User: The target is a DUF488 family protein from the Terrabacteria group: MTSTQVRVQRVYDTRRADGGARVLVDRVWPRGISKKDLHLDDWNSDVAPSSGLRKWYGHDPGKFAEFRRRYHAELREPNARQALERLLDQARDGVLVLLTATKDVEHSHAAVLADLLQR

The starting antibody Fv, numbered sequentially along each chain, is: VH: QVQLVQSGAEVKKPGSSVKVSCKASGYTSTNYFISWVRQAPGQGLEYLGIILSESGDPNYNEKFKGRVTITADKSTSTAYMELSSLRSEDTAVYYCAREDYNDYDYPSDFDVWGQGTMVTVSS VL: DVVMTQSPLSLPVTLGQPASISCRSSQSLVGEDGDNQLYWFQQRPGQSPRRLIYKASNRDSGVPDRFSGSGSGTDFTLKISRVEAEDVGVYYCMQRLEMPDTFGQGTKLEIK

Predicted complex (target, then binder):
Amino acid sequence: MTSTQVRVQRVYDTRRADGGARVLVDRVWPRGISKKDLHLDDWNSDVAPSSGLRKWYGHDPGKFAEFRRRYHAELREPNARQALERLLDQARDGVLVLLTATKDVEHSHAAVLADLLQR
Amino acid sequence: QVQLVQSGAEVKKPGSSVKVSCKASGYTSTNYFISWVRQAPGQGLEYLGIILSESGDPNYNEKFKGRVTITADKSTSTAYMELSSLRSEDTAVYYCAREDYNDYDYPSDFDVWGQGTMVTVSS
Amino acid sequence: DVVMTQSPLSLPVTLGQPASISCRSSQSLVGEDGDNQLYWFQQRPGQSPRRLIYKASNRDSGVPDRFSGSGSGTDFTLKISRVEAEDVGVYYCMQRLEMPDTFGQGTKLEIK
């Protein structure tokens, strides 16, 4: 009865039903959304890729495998690892929704996180 | 290239409403933000609010709460700003500005401004 | 709201000479990613505003390299290395760290 389920959703999707913990995993606050208007349980900015890795990636699907490798390495660093452990705890408590402003969710850091969290 | 063309100047009485349009021409992707900014004569710039065209959900400067309504019509590539209960201090040039939505939530390397719409509120 | 304060508000400059405009914010504009959320706009007489500088120091496309931005945290500067006649207008700083976006009062640049 305790299936952990992690979902990824764009912050601009206004039709999502409430359920489980809602955690923003972007480093930067989404443009055009007031903090009072977005229901969040947490803003886990420390789990997001570094600015350097993000800029290098440029959301090029051809770089995704290398991006994932570099991002996994970043997640072992102390601050990012601690942030990831908070997500793991939230995922054990029930449904966890990872929120991101990224347009191509399948090739996003949020997709990498969701895969890690469901192991 | 994208251009923003706004509706023409308006003269309004206090207590009435005004609706300004902002039509995009050229490339008209559905993934963009439209912001509204006003400038009273001889004064600086003041932010009114923003809308993501894809979602249709605006966000407003609290100063204008209850008086401003921002909408977008994807079928015509047009955004609208309506200001109600007009007062003489609402006399200003109203600008729309567009920025493309990018994948990493950064503002794009460009923004585009409309030509401005003068709204005069006088008795 | 974040308060943006520009100085000077009026800036007469001799053609060909440098110009410098200061912008100070009521709080740090360093975002979570380390970027300063500070922007510079130019408004020529009778025209709409135009973005010159984004994230404190990056020139927008088509902006001459005589324009440069610098600063971090709460103190920012726009410099024009050699003022040309086409640079006449009003310059605004703006922050995007906290909604609503807020602007400085503007600096009117004139050729004397």
């Amino acid at each position: 009865m305790t299936s952990t389920q992690v979902r990824v959703q764009r912050v601009y999707d206004t039709r999502r039903a409430d359920g489980g913990a809602r955690v923003l995993v972007d480093r930067v606050w989404p443009r055009g959304i007031s903090k009072k208007d977005l229901h969040l349980d947490d803003w886990n900015s420390d789990v997001a890729p570094s600015s350097g890795l993000r800029k290098w990636y440029g959301h090029d699907p051809g770089k995704f495998a290398e991006f994932r490798r570099r991002y996994h390495a970043e997640l072992r660093e102390p601050n990012a690892r601690q942030a990831l452990e908070r997500l793991l705890d939230q995922a054990r408590d029930g449904v966890l929704v990872l929120l991101t402003a990224t347009k191509d969710v399948e090739h996003s850091h949020a997709a990498v996180l969701a895969d890690l969290l469901q192991r | 290239q994208v251009q923003l063309v706004q509706s023409g100047a308006e003269v309004k009485k206090p207590g009435s409403s005004v609706k300004v349009s902002c039509k995009a021409s050229g490339y008209t992707s559905t993934n963009y933000f439209i912001s509204w900014v006003r400038q009273a004569p001889g004064q600086g710039l003041e932010y009114l609010g923003i809308i993501l065209s894809e979602s249709g959900d605006p966000n407003y400067n609290e100063k204008f709460k209850g008086r401003v309504t921002i909408t977008a019509d994807k079928s015509t590539s047009t955004a609208y700003m309506e200001l109600s209960s007009l007062r003489s201090e609402d006399t200003a040039v109203y600008y729309c500005a567009r920025e493309d939505y990018n994948d990493y939530d950064y503002p794009s390397d460009f923004d585009v401004w409309g030509q401005g719409t003068m709204v005069t509120v006088s008795s | 709201d974040v308060v943006m304060t520009q100085s000077p508000l009026s800036l007469p400059v001799t053609l060909g000479q440098p110009a410098s405009i200061s912008c100070r914010s009521s709080q740090s504009l360093v975002g979570e990613d380390g970027d300063n959320q500070l922007y510079w706009f130019q408004q020529r007489p009778g025209q709409s505003p135009r973005r010159l500088i984004y994230k404190a120091s990056n020139r927008d496309s088509g902006v001459p390299d005589r324009f440069s931005g610098s600063g971090s945290g709460t103190d920012f500067t726009l410099k024009i290395s050699r003022v040309e006649a086409e640079d006449v207008g009003v310059y605004y700083c703006m922050q995007r760290l906290e909604m609503p976006d807020t602007f400085g009062q503007g600096t009117k640049l004139e050729i004397k």

Reply: All structures and changes in binding discussed here are predicted, not measured.

User: Is heavy N31W/D57S an improvement over the starting design?

Reply: Yes, a predicted improvement, and it becomes the incumbent. Heavy Asn31 only grazes target Lys103, whereas Trp31 rests against both Lys103 and Arg10, whose long side chains plausibly suit a broad ring. Heavy position 57 trades a faint contact with target Thr14 for one with Tyr12. Neither substitution can be credited alone.

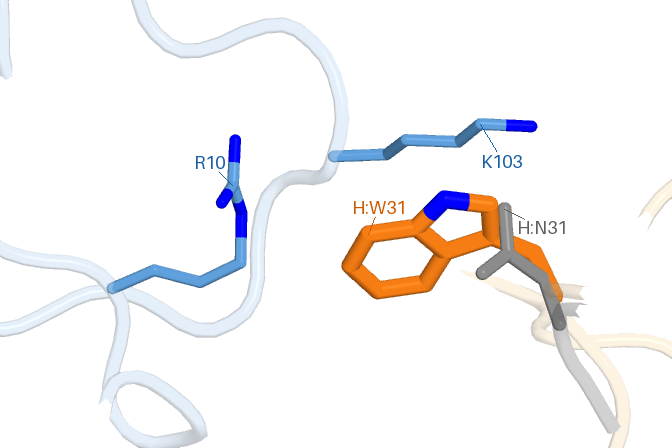
Heavy N31W beside target Arg10 and Lys103, with the old side chain gray, the new one orange and target residues blue. Dashes in these pictures mark polar contacts in a single prediction; the text goes by what most predictions agree on, which may be fewer bonds.

User: Categorise heavy D103E/Y104W: affinity-enhancing, affinity-reducing or affinity-neutral.

Reply: Affinity-neutral, as modelled. Heavy Glu103 keeps the aspartate's contacts with target His59, Thr102 and the Lys103 backbone, adding a hydrogen bond to His59 and contact with Ala101. The ring at heavy 104 moves from target Gly58 and His59 to Arg54. The incumbent stays.

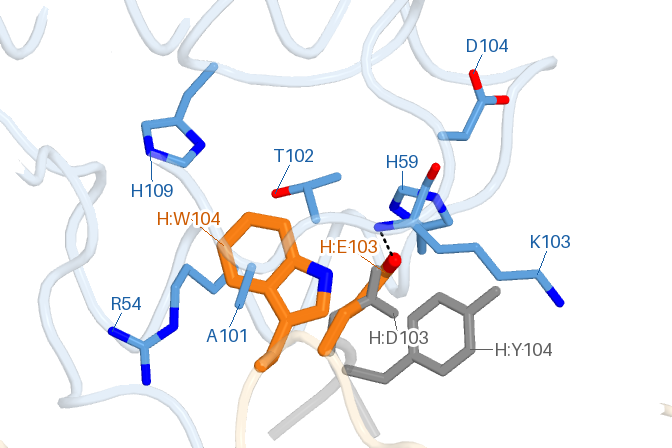
Heavy D103E/Y104W near target Arg54, His59 and Ala101 to Lys103.

User: What verdict would you give heavy S29M/F33G?

Reply: Unfavourable; predicted binding goes down. Heavy Phe33 lies against target Tyr12 and Arg31, and glycine holds neither. Heavy Met29 loses the serine's faint touch on target Lys103, and the binder shifts position. The missing ring is the likelier cause, though it is not isolated.

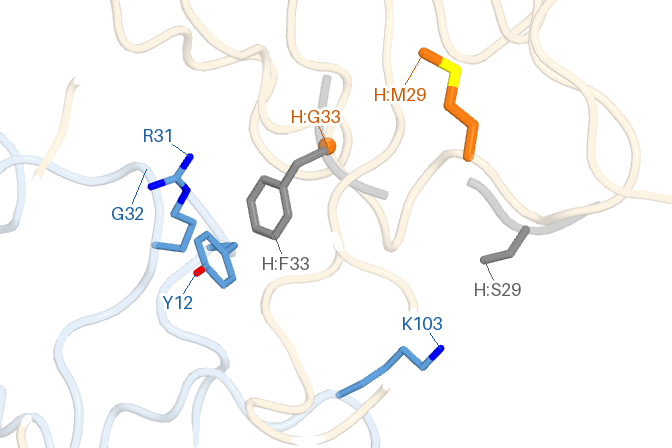
Heavy S29M/F33G with target Tyr12, Arg31, Gly32 and Lys103.

User: Does heavy F33Y/D103K improve on the incumbent?

Reply: No, it is predicted to be a large step backward. The candidate cannot be placed reliably, so its contacts are unknown. An added hydroxyl might crowd target Tyr12 and Arg31, or lysine might be unwelcome near target Lys103, whose backbone bonds to heavy Asp103.

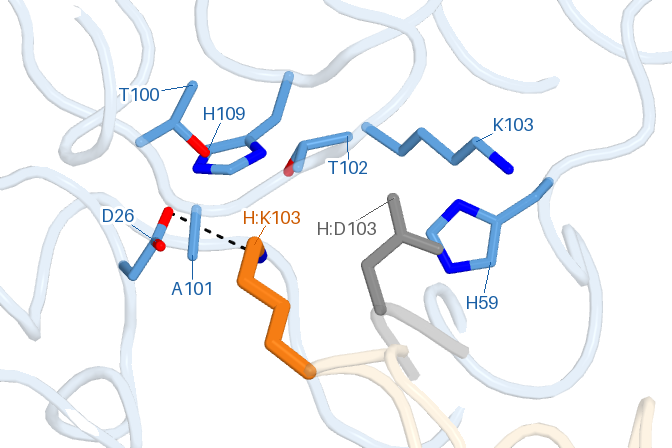
Heavy D103K with target His59, Thr102 and Lys103.

User: How would you categorise light R96Y/D101E?

Reply: Affinity-neutral in the prediction, so it is not kept. Light Tyr96 replaces a positive charge beside target Arg31 with a hydrogen bond, while light Glu101 preserves the aspartate's salt bridge to that arginine. This looks helpful, and the contacts do not explain the lack of gain.

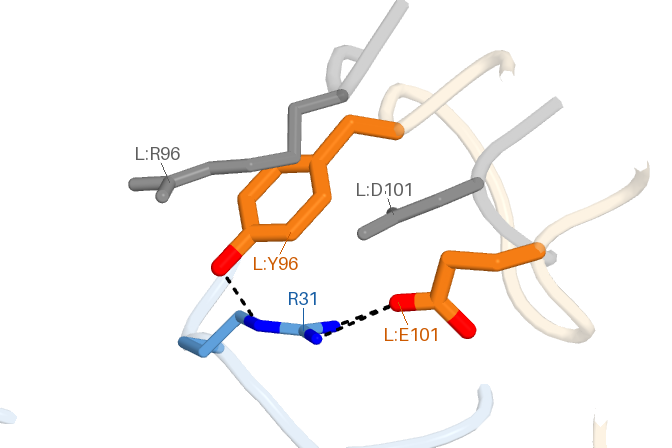
Light R96Y/D101E around target Arg31.

User: What is your verdict on heavy Y104F with light R96K?

Reply: Neutral; computed binding is flat. Heavy Phe104 retains target His59 and exchanges Gly58 for Arg54, where it also makes a backbone hydrogen bond. Light Lys96, like arginine, holds a positive charge against target Arg31. The incumbent stands.

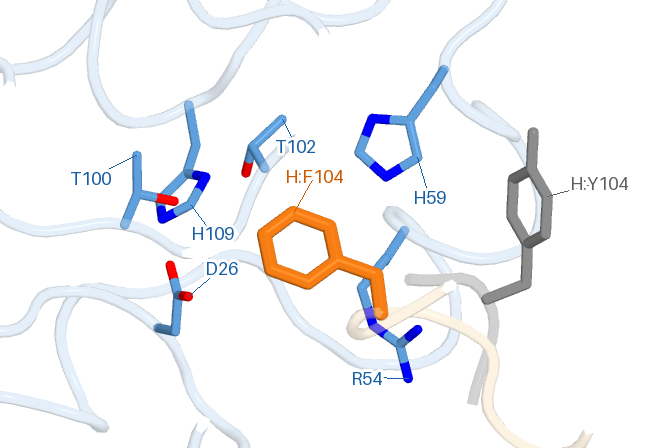
Heavy Y104F near target Arg54 and His59, with the old binder laid onto the new pose.

User: Is light E32N/R96I an improvement?

Reply: Yes, binding is expected to improve, and both substitutions join the incumbent. Light Glu32 contacts target Trp43; Asn32 keeps that and adds hydrogen bonds to target Ser45 and the Arg27 backbone. Light Ile96 meets target Arg31 without the former like charge. Both may help, although removing that charge brings no gain in light R96Y/D101E, so charge relief may not suffice.

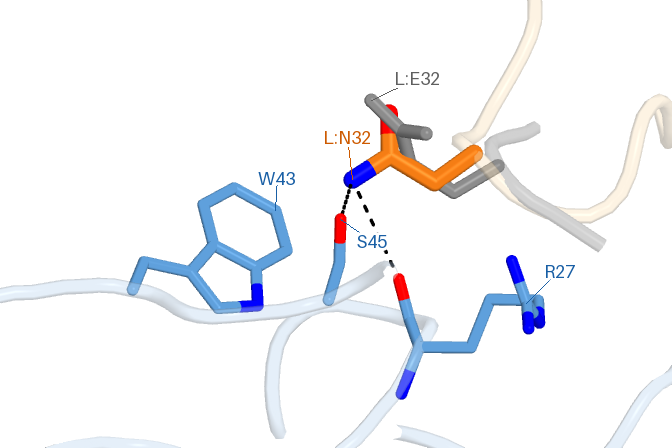
Light E32N with target Arg27, Trp43 and Ser45.

User: Which category fits heavy F33A/I50N?

Reply: Strongly affinity-reducing, by prediction, with no dependable bound structure. In the incumbent, heavy Phe33 and Ile50 together cover target Tyr12, Arg31 and Gly32. Shrinking one and making the other polar probably dismantles that nonpolar surface.

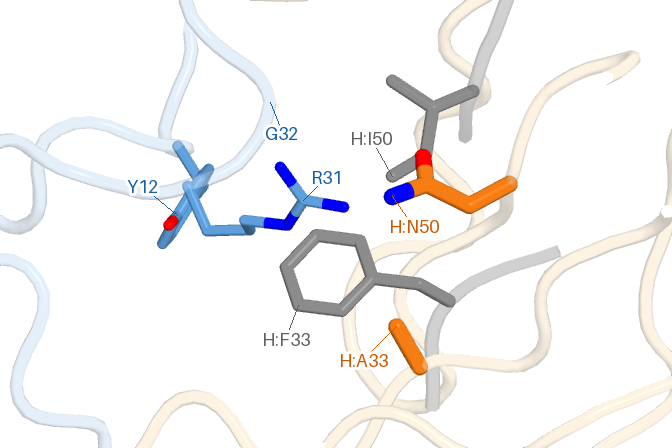
Heavy F33A/I50N with target Tyr12, Arg31 and Gly32.

User: How do you judge heavy S29A/Y106R?

Reply: Neutral; modelled binding is level, and neither is kept. Heavy Ala29 gives up a marginal contact with target Lys103, and neither side chain at heavy 106 engages the target consistently. Heavy Asp103 loses its hold on target Thr102 and Lys103 while heavy Glu62 gains a salt bridge to target Lys36, changes that may offset each other.

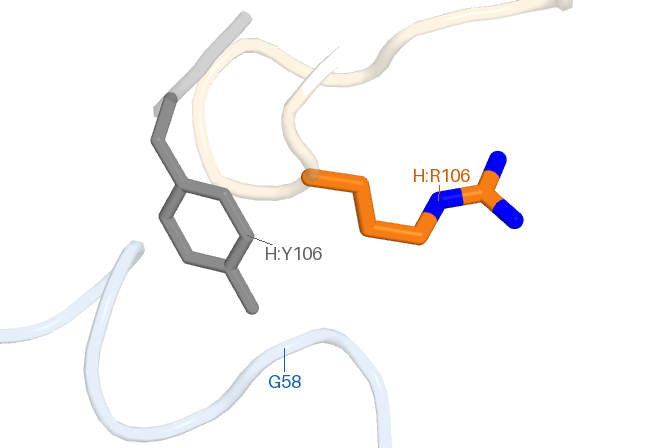
Heavy Y106R near target Gly58, with the old binder laid onto the new pose.

User: Does heavy Y101F with light D33F beat the incumbent?

Reply: No, the prediction is a large step backward. Heavy Phe101 still sits against target Tyr12 and Lys103 but loses the tyrosine's hydrogen bond to the target Ala101 backbone. Light Phe33 keeps target Val28 and adds Ser51, while neighbouring light Asn32 loses its bond to target Ser45. Losing a hydroxyl and a negative charge may be costly on this basic surface, but their shares cannot be separated.

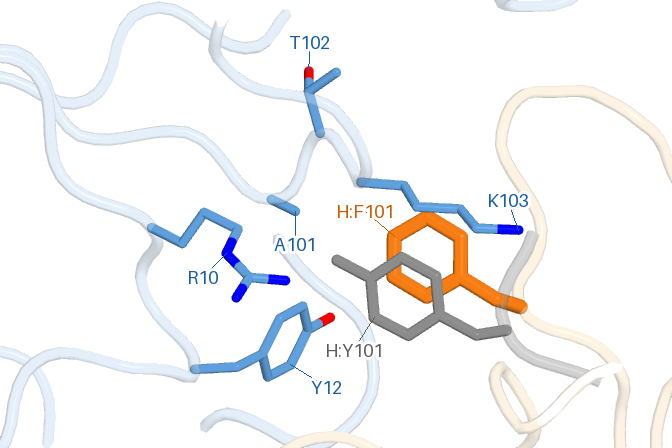
Heavy Y101F with target Arg10, Tyr12, Ala101 and Lys103.

User: Categorise heavy I50L.

Reply: Affinity-neutral, as computed, so isoleucine stays. Heavy Leu50 keeps target Gly32 but lets go of Arg31, and heavy Asn59 gains a hydrogen bond to target Ser34. A similar aliphatic side chain seems tolerated here.

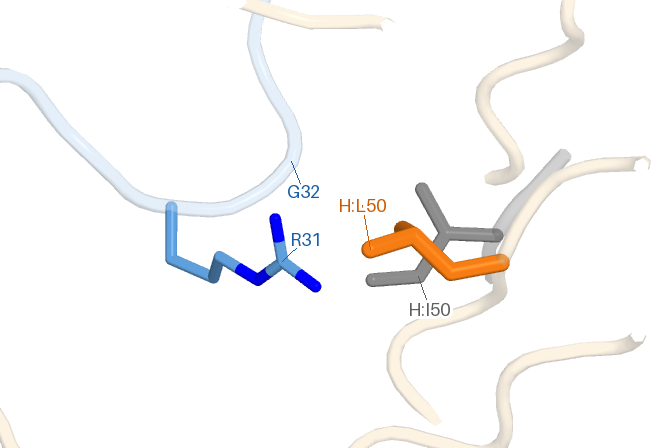
Heavy I50L beside target Arg31 and Gly32.

User: What verdict goes to heavy Y101R with light D101R?

Reply: Unfavourable; expected binding falls. Heavy Arg101 abandons the tyrosine's contacts with target Tyr12, Ala101 and Lys103 and ends up near target Arg54. Light Arg101 turns a salt bridge with target Arg31 into a pairing of like charges. Repulsion and lost packing could both contribute.

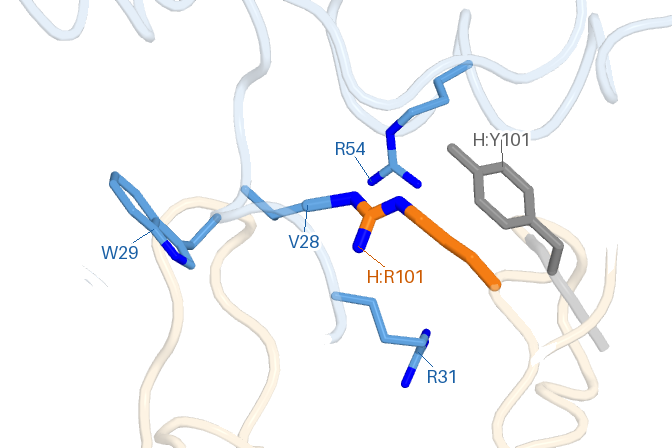
Heavy Y101R near target Val28, Arg31 and Arg54, with the old binder laid onto the new pose.

User: Is heavy Y101R with light E98Y an improvement?

Reply: No, a predicted step backward. Heavy Arg101 again loses the tyrosine's contacts, this time finding no lasting partner. Light Tyr98 forfeits the glutamate's salt bridge to target Lys35 and gains nothing. Every candidate replacing heavy Tyr101 so far fares worse, suggesting that it matters, though each carries a second substitution.

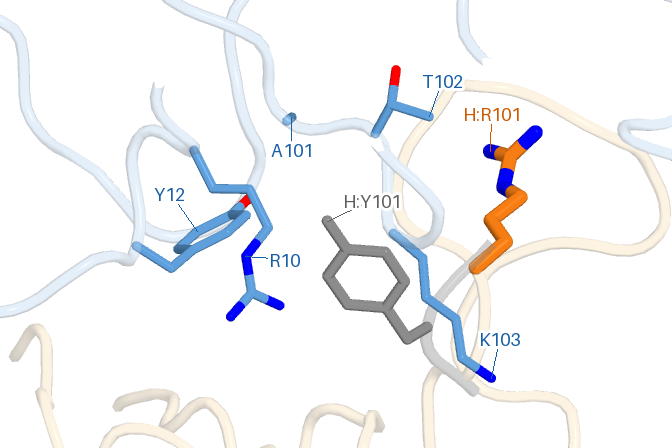
Heavy Y101R with target Arg10, Tyr12, Ala101 and Lys103.

User: Which category does light G31D fall into?

Reply: Affinity-enhancing, as predicted, and the candidate becomes the incumbent. Light Gly31 has no stable contact, whereas Asp31 reaches target Val28. This substitution stands alone and earns the credit. Added packing or a less flexible loop may be responsible, since no new salt bridge appears.

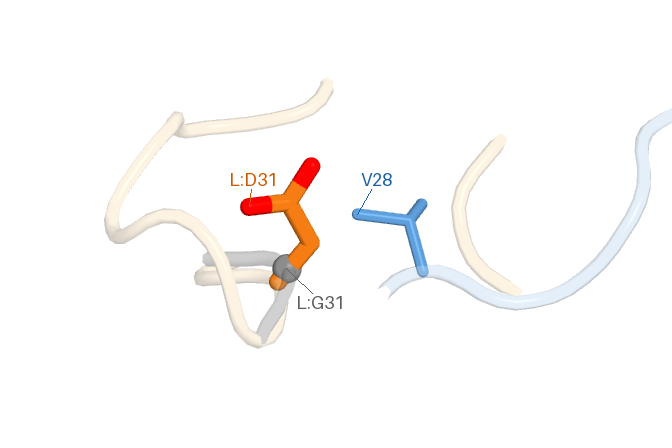
Light G31D beside target Val28.

User: And your verdict on heavy D105Y?

Reply: Neutral; predicted binding is flat, and the incumbent remains. Heavy Asp105 makes no persistent contact and Tyr105 only brushes target His59, so the position appears peripheral.

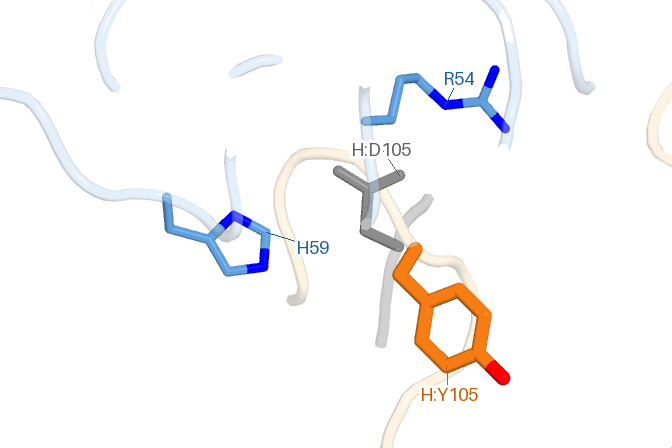
Heavy D105Y near target Arg54 and His59.

User: Which design is best overall, and what does this target want from a binder?

Reply: The best carries heavy N31W/D57S and light G31D/E32N/R96I. It is predicted to bind far better than the start, with a confidently modelled interface: VH: QVQLVQSGAEVKKPGSSVKVSCKASGYTSTWYFISWVRQAPGQGLEYLGIILSESGSPNYNEKFKGRVTITADKSTSTAYMELSSLRSEDTAVYYCAREDYNDYDYPSDFDVWGQGTMVTVSS VL: DVVMTQSPLSLPVTLGQPASISCRSSQSLVDNDGDNQLYWFQQRPGQSPRRLIYKASNRDSGVPDRFSGSGSGTDFTLKISRVEAEDVGVYYCMQILEMPDTFGQGTKLEIK

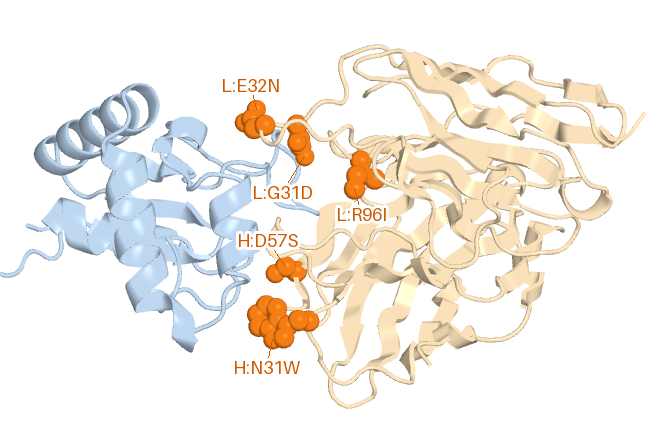
The whole final complex, with the target pale blue, the binder pale orange and side chains that differ from the start as orange spheres.

The predictions favour aromatic side chains against target Arg10, Tyr12 and Lys103, supplied by heavy Trp31, Phe33 and Tyr101. Heavy Tyr101 and Asp103 also hydrogen-bond to the target backbone at Ala101 and Lys103, respectively. Around target Arg31, they favour nonpolar packing from heavy Phe33, heavy Ile50 and light Ile96, with salt bridges from heavy Glu99 and light Asp101.

Elsewhere, polar and acidic side chains fit. Light Asp31 and Asp33 meet target Val28, light Asn32 bonds to target Arg27 and Ser45, and light Asp33 and Glu98 pair with target Arg54 and Lys35, respectively. Heavy positions 104 to 106 tolerate the replacements tried.

With the caution that these warnings come from paired substitutions, the predictions favour keeping heavy Phe33 and Tyr101, leaving heavy 50 aliphatic, retaining the acids at light 33 and 98, and avoiding positive charges at heavy 101, heavy 103 and light 101.